Binder design against a putative anaerobic sulfatase-maturating enzyme

The target is a putative anaerobic sulfatase-maturating enzyme from Holdemania filiformis, possibly a single domain of it.

Target sequence: MNEETMKILIDKTLDFFREEVTITFAFQGGEPTVAGLDYFRRFIRRVNLKKKSYHLIQYALQTNATLLNDEWIRFLKQNRFLVGVSLDGYAAQHNAMRPDAKGQGTFARILENIEKLRQAKIDFNILTVLTRQLAEHPKELFEFYLEHHFDYIQLIPCLPPLEELNDPYSRHRRLSSGFTTNFSSCGWKN

Starting minibinder: NDGKPFDIRVYPDRTIASIEFPVRDKDGNVLFILEFTFPPKATISLDELEALLWDLAEYAAQLGQ

Co-folded model of the target and the binder:
């Protein structure tokens, strides 16, 4: 999204609300970090310029975490981002589902970046798309989460399209709505 | 859903509680999700809010060339 479009969307959103509201900007879809850190800095700068005292602003990022670095970690911490990390279970399952641009696995890199998030005390959860293969081995999946001390986990079932799939009061985190509509990404078919 | 690009939830007294709005470009790709959460008894007009959300949706749909 170009800078002028970004500013117009932010301005239209913030200028409309003249009373108490919580506004969450949840970046997801594709890999948001590909836009680059400078894009996110400009986004937040515009929001801070335009927000009023009655706007409570929250930020969330859903990411595969492969492009995170120390500069990203500082940025996410400074702006109190809630971070969702896509991780599809233990190494063999994850690397089959999420190869990098060279077709190589990303599991070790993602775990390293998760540890950086933990050391920085950034709030994060793990998002796992529950494919049929993972669902057939639930003990192994939960043992993996326990081994790595992942305390906040969101499982996204790979289901046929279902309207109104989500109950807004029962969801653990708000980042899941975009993923529940992306049926083709779960290896379900064709 | 009735084909609207946003989802509105209400409190038991029918005042607006929250809105989830995936902001999409012309190709349907999600740019980001906006969520608005309101305290009980917010005075915001549903008609004005829906007009804003349609305006944002139409503006975002011009993107993604």
């Amino acid at each position: 999204m170009n800078e002028e479009t970004m500013k117009i969307l932010i301005d239209k959103t913030l200028d409309f609300f003249r009373e108490e509201v919580t506004i969450t900007f949840a970046f997801q879809g594709g890999e948001p970090t590909v836009a680059g850190l400078d894009y996110f800095r400009r986004f937040i700068r515009r929001v801070n310029l335009k927000k009023k005292s009655y706007h409570l602003i929250q930020y969330a990022l859903q990411t595969n975490a492969t492009l995170l670095n120390d500069e990203w970690i500082r940025f996410l911490k400074q702006n109190r981002f809630l971070v969702g990390v896509s991780l599809d279970g233990y190494a063999a399952q994850h690397n089959a589902m999420r190869p990098d641009a060279k077709g190589q696995g990303t599991f070790a890199r993602i775990l390293e970046n998760i540890e950086k998030l933990r050391q920085a005390k950034i709030d994060f959860n793990i998002l796992t798309v529950l494919t049929r293969q993972l669902a057939e081995h639930p003990k192994e999946l939960f043992e993996f989460y326990l081994e790595h001390h992942f305390d906040y986990i969101q499982l996204i079932p790979c289901l046929p399209p279902l309207e109104e799939l989500n109950d807004p009061y029962s969801r653990h985190r708000r980042l899941s709505s975009g993923f529940t509509t992306n049926f083709s990404s779960c290896g379900w078919k064709n | 859903n009735d084909g609207k690009p946003f989802d509105i939830r209400v409190y038991p007294d029918r005042t607006i509680a929250s809105i989830e709005f995936p902001v999409r470009d012309k190709d349907g790709n999600v740019l980001f999700i906006l969520e608005f959460t309101f305290p009980p008894k917010a005075t915001i007009s549903l008609d004005e809010l829906e007009a804003l959300l349609w305006d944002l949706a139409e503006y975002a749909a011009q993107l993604g060339q």

All structures and outcomes here are model predictions, and none has been checked by experiment.

The first mutant changes the binder's Arg9 to His, Glu48 to Ile and Leu49 to Glu, and shows far poorer predicted binding. No reliable pose emerges, so the starting design remains the running best. Arg9 has no steady contact to lose, but on the binder's helix Glu48 rests on target Phe16, and Leu49 on target Phe16 and Phe17. A charge against those rings is a plausible cause, though it is not tested alone.

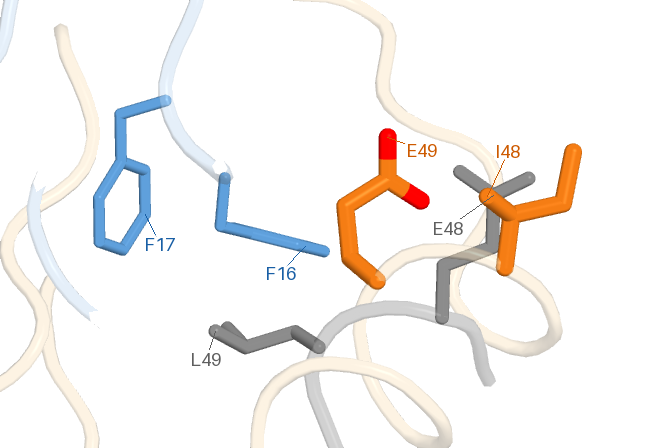
Leu49 to Glu and Glu48 to Ile, laid onto the earlier pose by target Phe16 and Phe17, with old side chains gray, new ones orange and target residues blue. In every panel, a dashed line is a polar contact in that particular model; the text counts only contacts that most of the models share.

With Thr37 to Glu and Glu48 to Asp, predicted binding moves upward. Position 37, on the binder's third strand, keeps its backbone hydrogen bond to target Thr22, and the shorter Asp48 still meets target Phe16. These unchanged contacts do not explain the gain. Both mutations enter the running best.

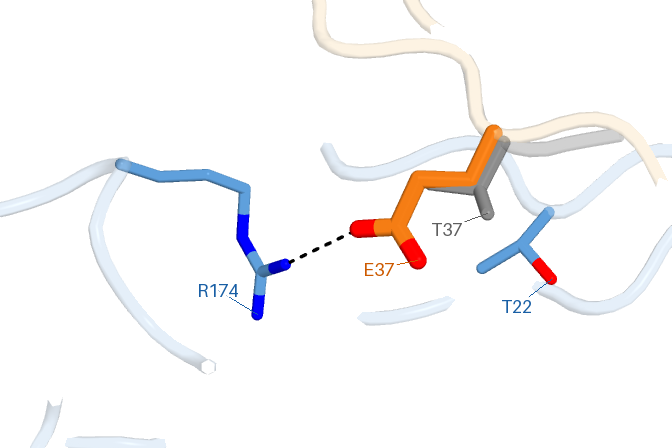
Thr37 to Glu, with target Thr22 and Arg174.

Glu37 to Thr, Asp48 to Glu and Ala61 to Asp leave the modelled hold looser than that of the running best. Positions 37 and 48 keep their contacts and position 61 has no steady partner, but Leu34 loses target Thr13 and Ile44 loses its hydrogen bond to target Glu19. Undoing the previous gain may be explanation enough, so Asp61 cannot be judged.

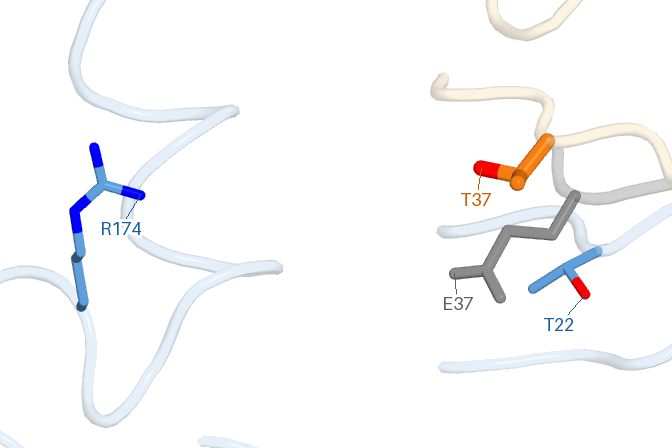
Glu37 to Thr, with target Thr22 and Arg174.

The Glu37 to Lys, Asp48 to Pro mutant shows essentially unchanged predicted binding and is not kept. The backbone bond to target Thr22 survives the charge reversal, and Pro48 still touches target Phe16, although Ile44 slips off target Phe16 and Phe17. Neither position seems to require an acid.

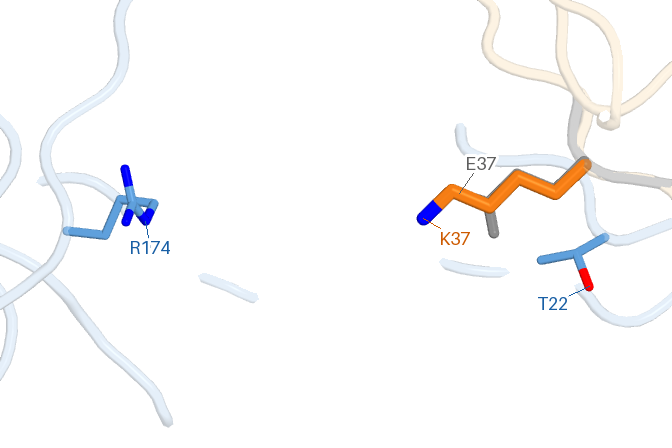
Glu37 to Lys, with target Thr22 and Arg174.

Phe32 to Leu and Ala60 to Glu send predicted binding downward. From the third strand, Phe32 reaches target Leu9, Phe25, Phe27 and Phe43. Leucine keeps the aromatic partners and adds target Ala26, but no longer meets Leu9. On the helix, Glu60 gives up alanine's faint contact with that same leucine, and Tyr59 loses it too. Poorer burial of target Leu9 may be the cost.

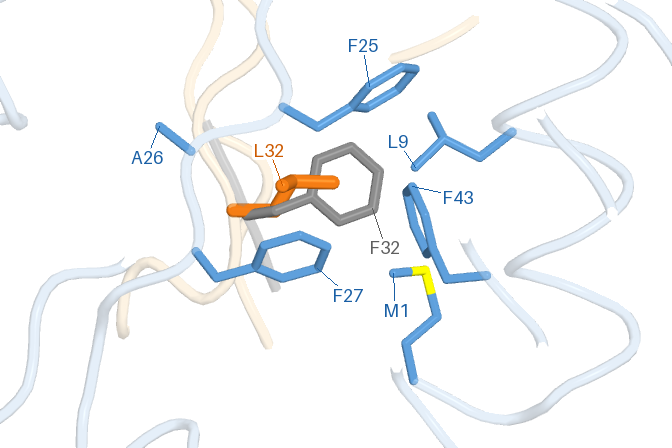
Phe32 to Leu, with target Met1, Leu9, Phe25, Ala26, Phe27 and Phe43.

Glu35 to Leu and Leu56 to Lys loosen the predicted hold. Leu35 retains the backbone bond to target Thr24 and adds side-chain contact there. Helix position 56, however, trades target Leu9 and Lys12 for Phe16, the pose shifts, and Thr43 loses its hydrogen bonds to target Glu19. Lysine probably fits badly between a hydrophobic residue and another positive charge.

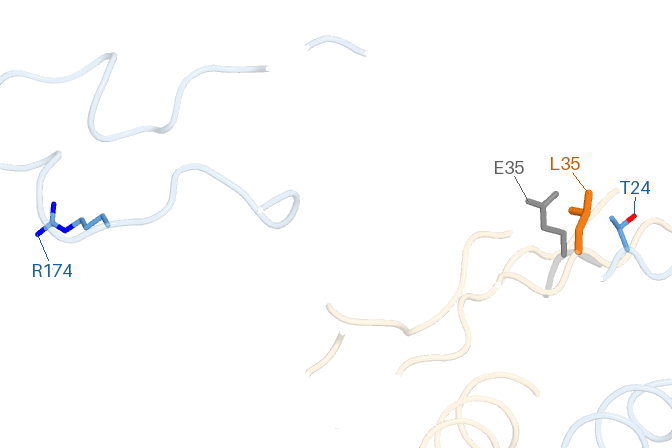
Glu35 to Leu, with target Thr24 and Arg174.

The mutant with Phe36 to Tyr, Glu37 to Trp and Phe38 to Lys shows far poorer predicted binding. It has no trustworthy pose to inspect. In the running best, both phenylalanines lie against target Phe17 and Val21, with Phe36 also reaching Thr13 and Ile23. Adding a hydroxyl and a charge to this largely nonpolar patch is a likely problem, though Trp37 may contribute.

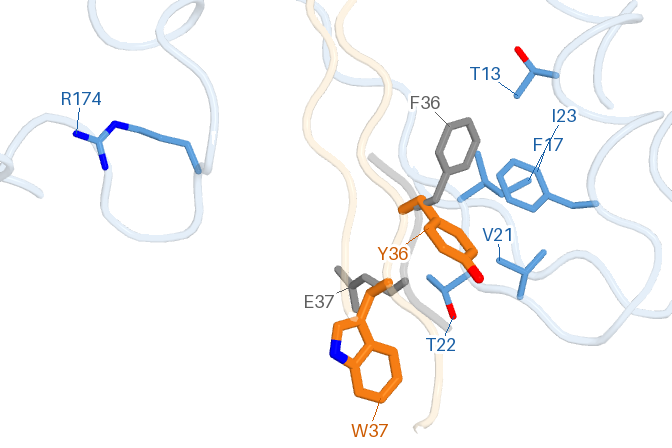
Phe36 to Tyr and Glu37 to Trp, with target Thr13, Phe17, Val21, Thr22, Ile23 and Arg174.

For Val30 to Ala, Ala42 to Pro and Leu52 to Arg, predicted binding stays about level. The two loop positions only graze the target before and after. Arg52 keeps leucine's contacts with target Phe16 and Phe17, perhaps by laying its long side chain along the rings. The pose shifts, taking Ile44 and Asp48 off target Phe16, and the running best stands.

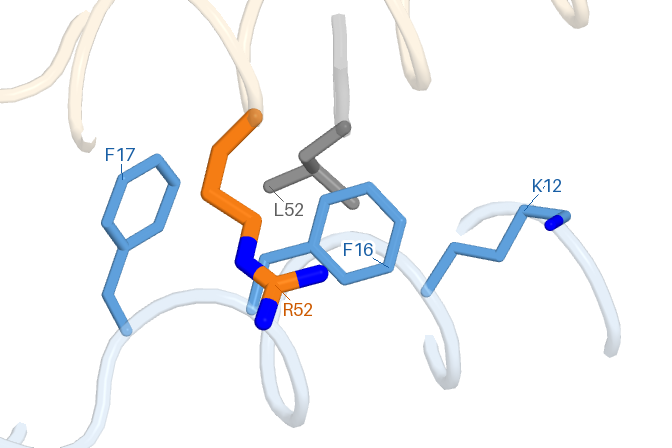
Leu52 to Arg, with target Lys12, Phe16 and Phe17.

Leu63 to Tyr and Gln65 to Asn leave the modelled hold tighter. At the helix end, Leu63's packing against target Thr5 gives way to a hydrogen bond from Tyr63's backbone. Asn65 brushes target Met1 and Asn2, where glutamine had no steady contact. Asp55 and Tyr59 also gain packing against target Lys12, and Ala60 against Leu9, suggesting a better seated helix. Both mutations are carried forward.

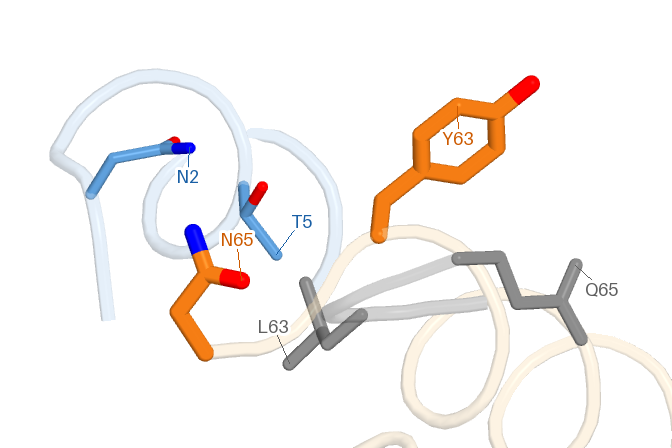
Leu63 to Tyr and Gln65 to Asn, with target Asn2 and Thr5.

The Phe32 to Leu, Leu52 to Pro mutant shows far poorer predicted binding. Leu32 again misses target Leu9, and also loses Met1. Pro52 keeps target Phe16 but lets go of Phe17, and the pose shifts. Since arginine was accommodated at position 52, proline's disruption of the helix may be adding to the cost of a smaller residue at 32.

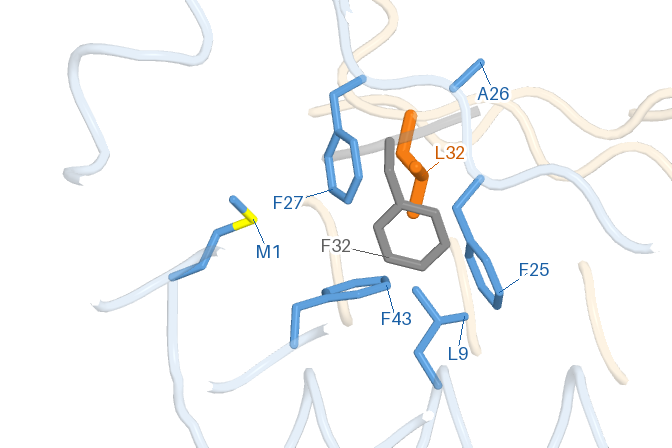
Phe32 to Leu, with target Met1, Leu9, Phe25, Ala26, Phe27 and Phe43.

Changing the binder's Glu20 to Lys, Glu37 to Gln and Asp55 to Pro drives predicted binding sharply down. Position 20, on the second strand, has no steady contact either way, and Gln37 keeps the backbone bond to target Thr22. Pro55 forfeits both the salt bridge and the packing with target Lys12, and may distort the helix, making it the most evident suspect.

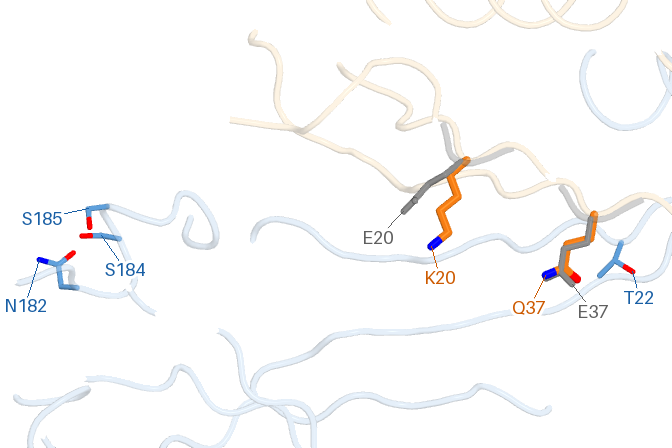
Glu20 to Lys and Glu37 to Gln, with target Thr22, Asn182, Ser184 and Ser185.

Glu20 to Arg and Leu31 to Val leave the binder's predicted hold looser. Arg20 finds no steady partner. On the third strand, Leu31 lies against target Met1, whereas the shorter valine only skims target Gln28 and Gly29. Leu34, Phe36 and Leu52 lose target Thr13, Val21 and Phe17, respectively, and new contacts at Phe32 and Leu34 apparently do not compensate.

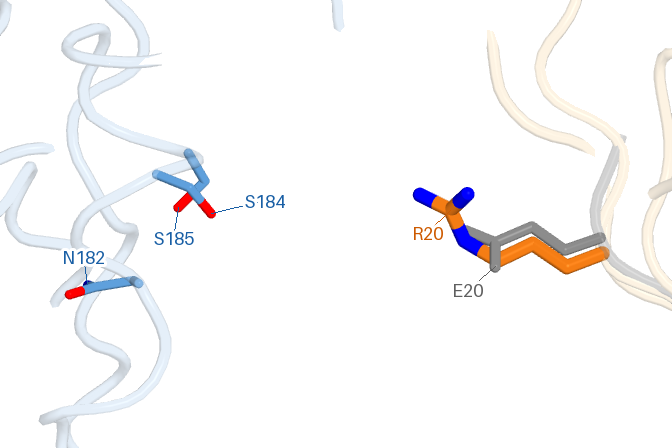
Glu20 to Arg, with target Asn182, Ser184 and Ser185.

The mutant with Glu20 to Val, Leu31 to Thr and Phe36 to Leu shows far poorer predicted binding. Val20 makes no steady contact, and Thr31 exchanges target Met1 for packing and a backbone bond with Gln28. Leu36 keeps target Phe17, Val21 and Ile23 but loses Thr13. Elsewhere, Phe32 comes off target Leu9 and Asp55 loses its packing against Lys12. No single mutation can be blamed from this mutant alone.

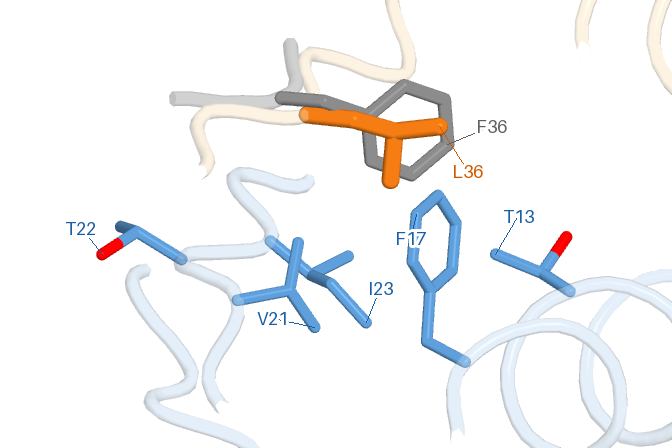
Phe36 to Leu, with target Thr13, Phe17, Val21, Thr22 and Ile23.

With Ile16 to Pro, Phe36 to Leu and Gln62 to Arg, predicted binding rises, and all three join the running best. Leu36 again keeps its nonpolar partners and drops target Thr13, while loop position 16 and helix position 62 have no steady contact before or after. The contacts do not account for the gain. Leucine evidently can serve at 36, which points to positions 20 and 31 in the previous mutant's decline.

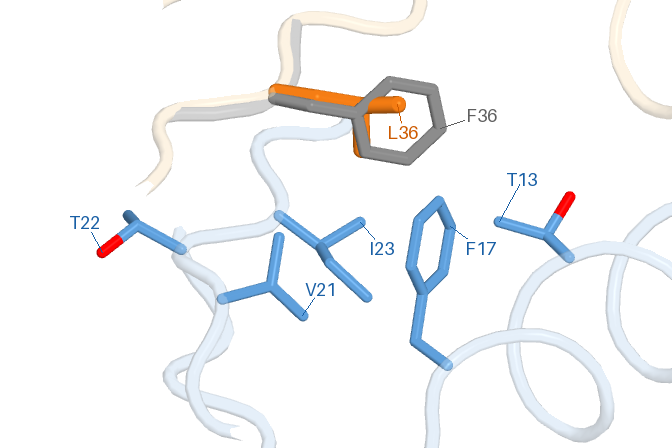
Phe36 to Leu, with target Thr13, Phe17, Val21, Thr22 and Ile23.

Ala42 to Arg and Ile44 to Met leave the modelled hold much as it was, and neither is kept. In the loop before the helix, Ala42 scarcely reaches target Glu19, whereas arginine forms a salt bridge with it and a hydrogen bond to the backbone of target Glu20. Met44 keeps target Phe16 and Phe17 but loses Glu19. The new polar bonds may be too exposed to water to add much, or the two mutations may offset each other.

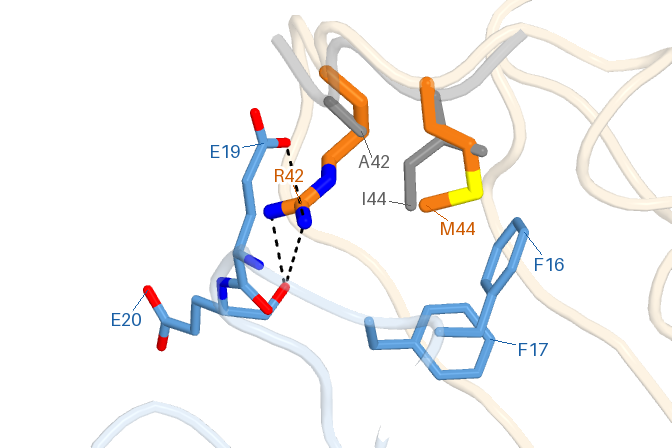
Ile44 to Met and Ala42 to Arg, with the old binder laid onto the new pose, by target Phe16, Phe17, Glu19 and Glu20.

The best design overall carries Ile16 to Pro, Phe36 to Leu, Thr37 to Glu, Glu48 to Asp, Gln62 to Arg, Leu63 to Tyr and Gln65 to Asn. It is predicted to bind far better than the starting design, with a confidently modelled interface.

Final sequence: NDGKPFDIRVYPDRTPASIEFPVRDKDGNVLFILELEFPPKATISLDDLEALLWDLAEYAARYGN

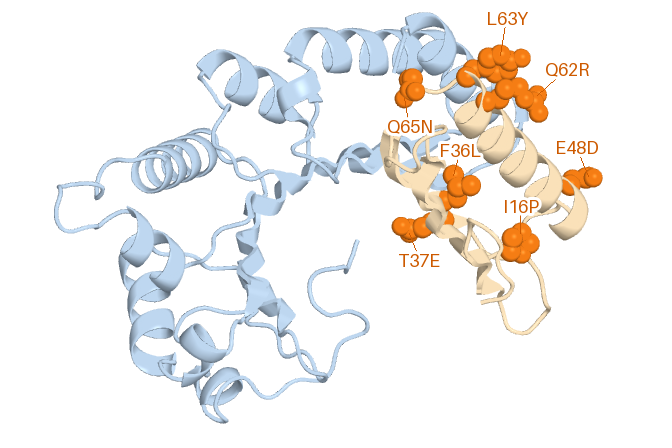
The final complex, with the target pale blue, the binder pale orange and side chains that differ from the start as orange spheres.

For this target, the predictions favor a binder strand whose backbone at positions 33, 35 and 37 pairs with target Ala26, Thr24 and Thr22. The side chain at 37 can carry either charge, while its neighbors are best kept hydrophobic: Phe32 against target Leu9, Phe25, Phe27 and Phe43, Leu34 against Thr13 and Phe25, and Leu36 and Phe38 against Phe17 and Val21.

They also favor covering target Phe16 and Phe17 with side chains that offer nonpolar surface at 44, 49 and 52, though arginine is accommodated at 52. Binder Thr43 hydrogen-bonds to target Glu19, Asp55 pairs with target Lys12, and Leu56, Tyr59 and Ala60 cover target Leu9. In the final model, Tyr63 and Asn65 anchor the helix end through backbone hydrogen bonds to target Thr5 and Asn2.

The predictions argue against charges at 38, 49, 56 and 60, proline at 52 or 55, smaller residues at 31 or 32, and replacing the binder's Glu20, despite its lack of steady contacts. Each of these changes came with others, so every caution is an inference.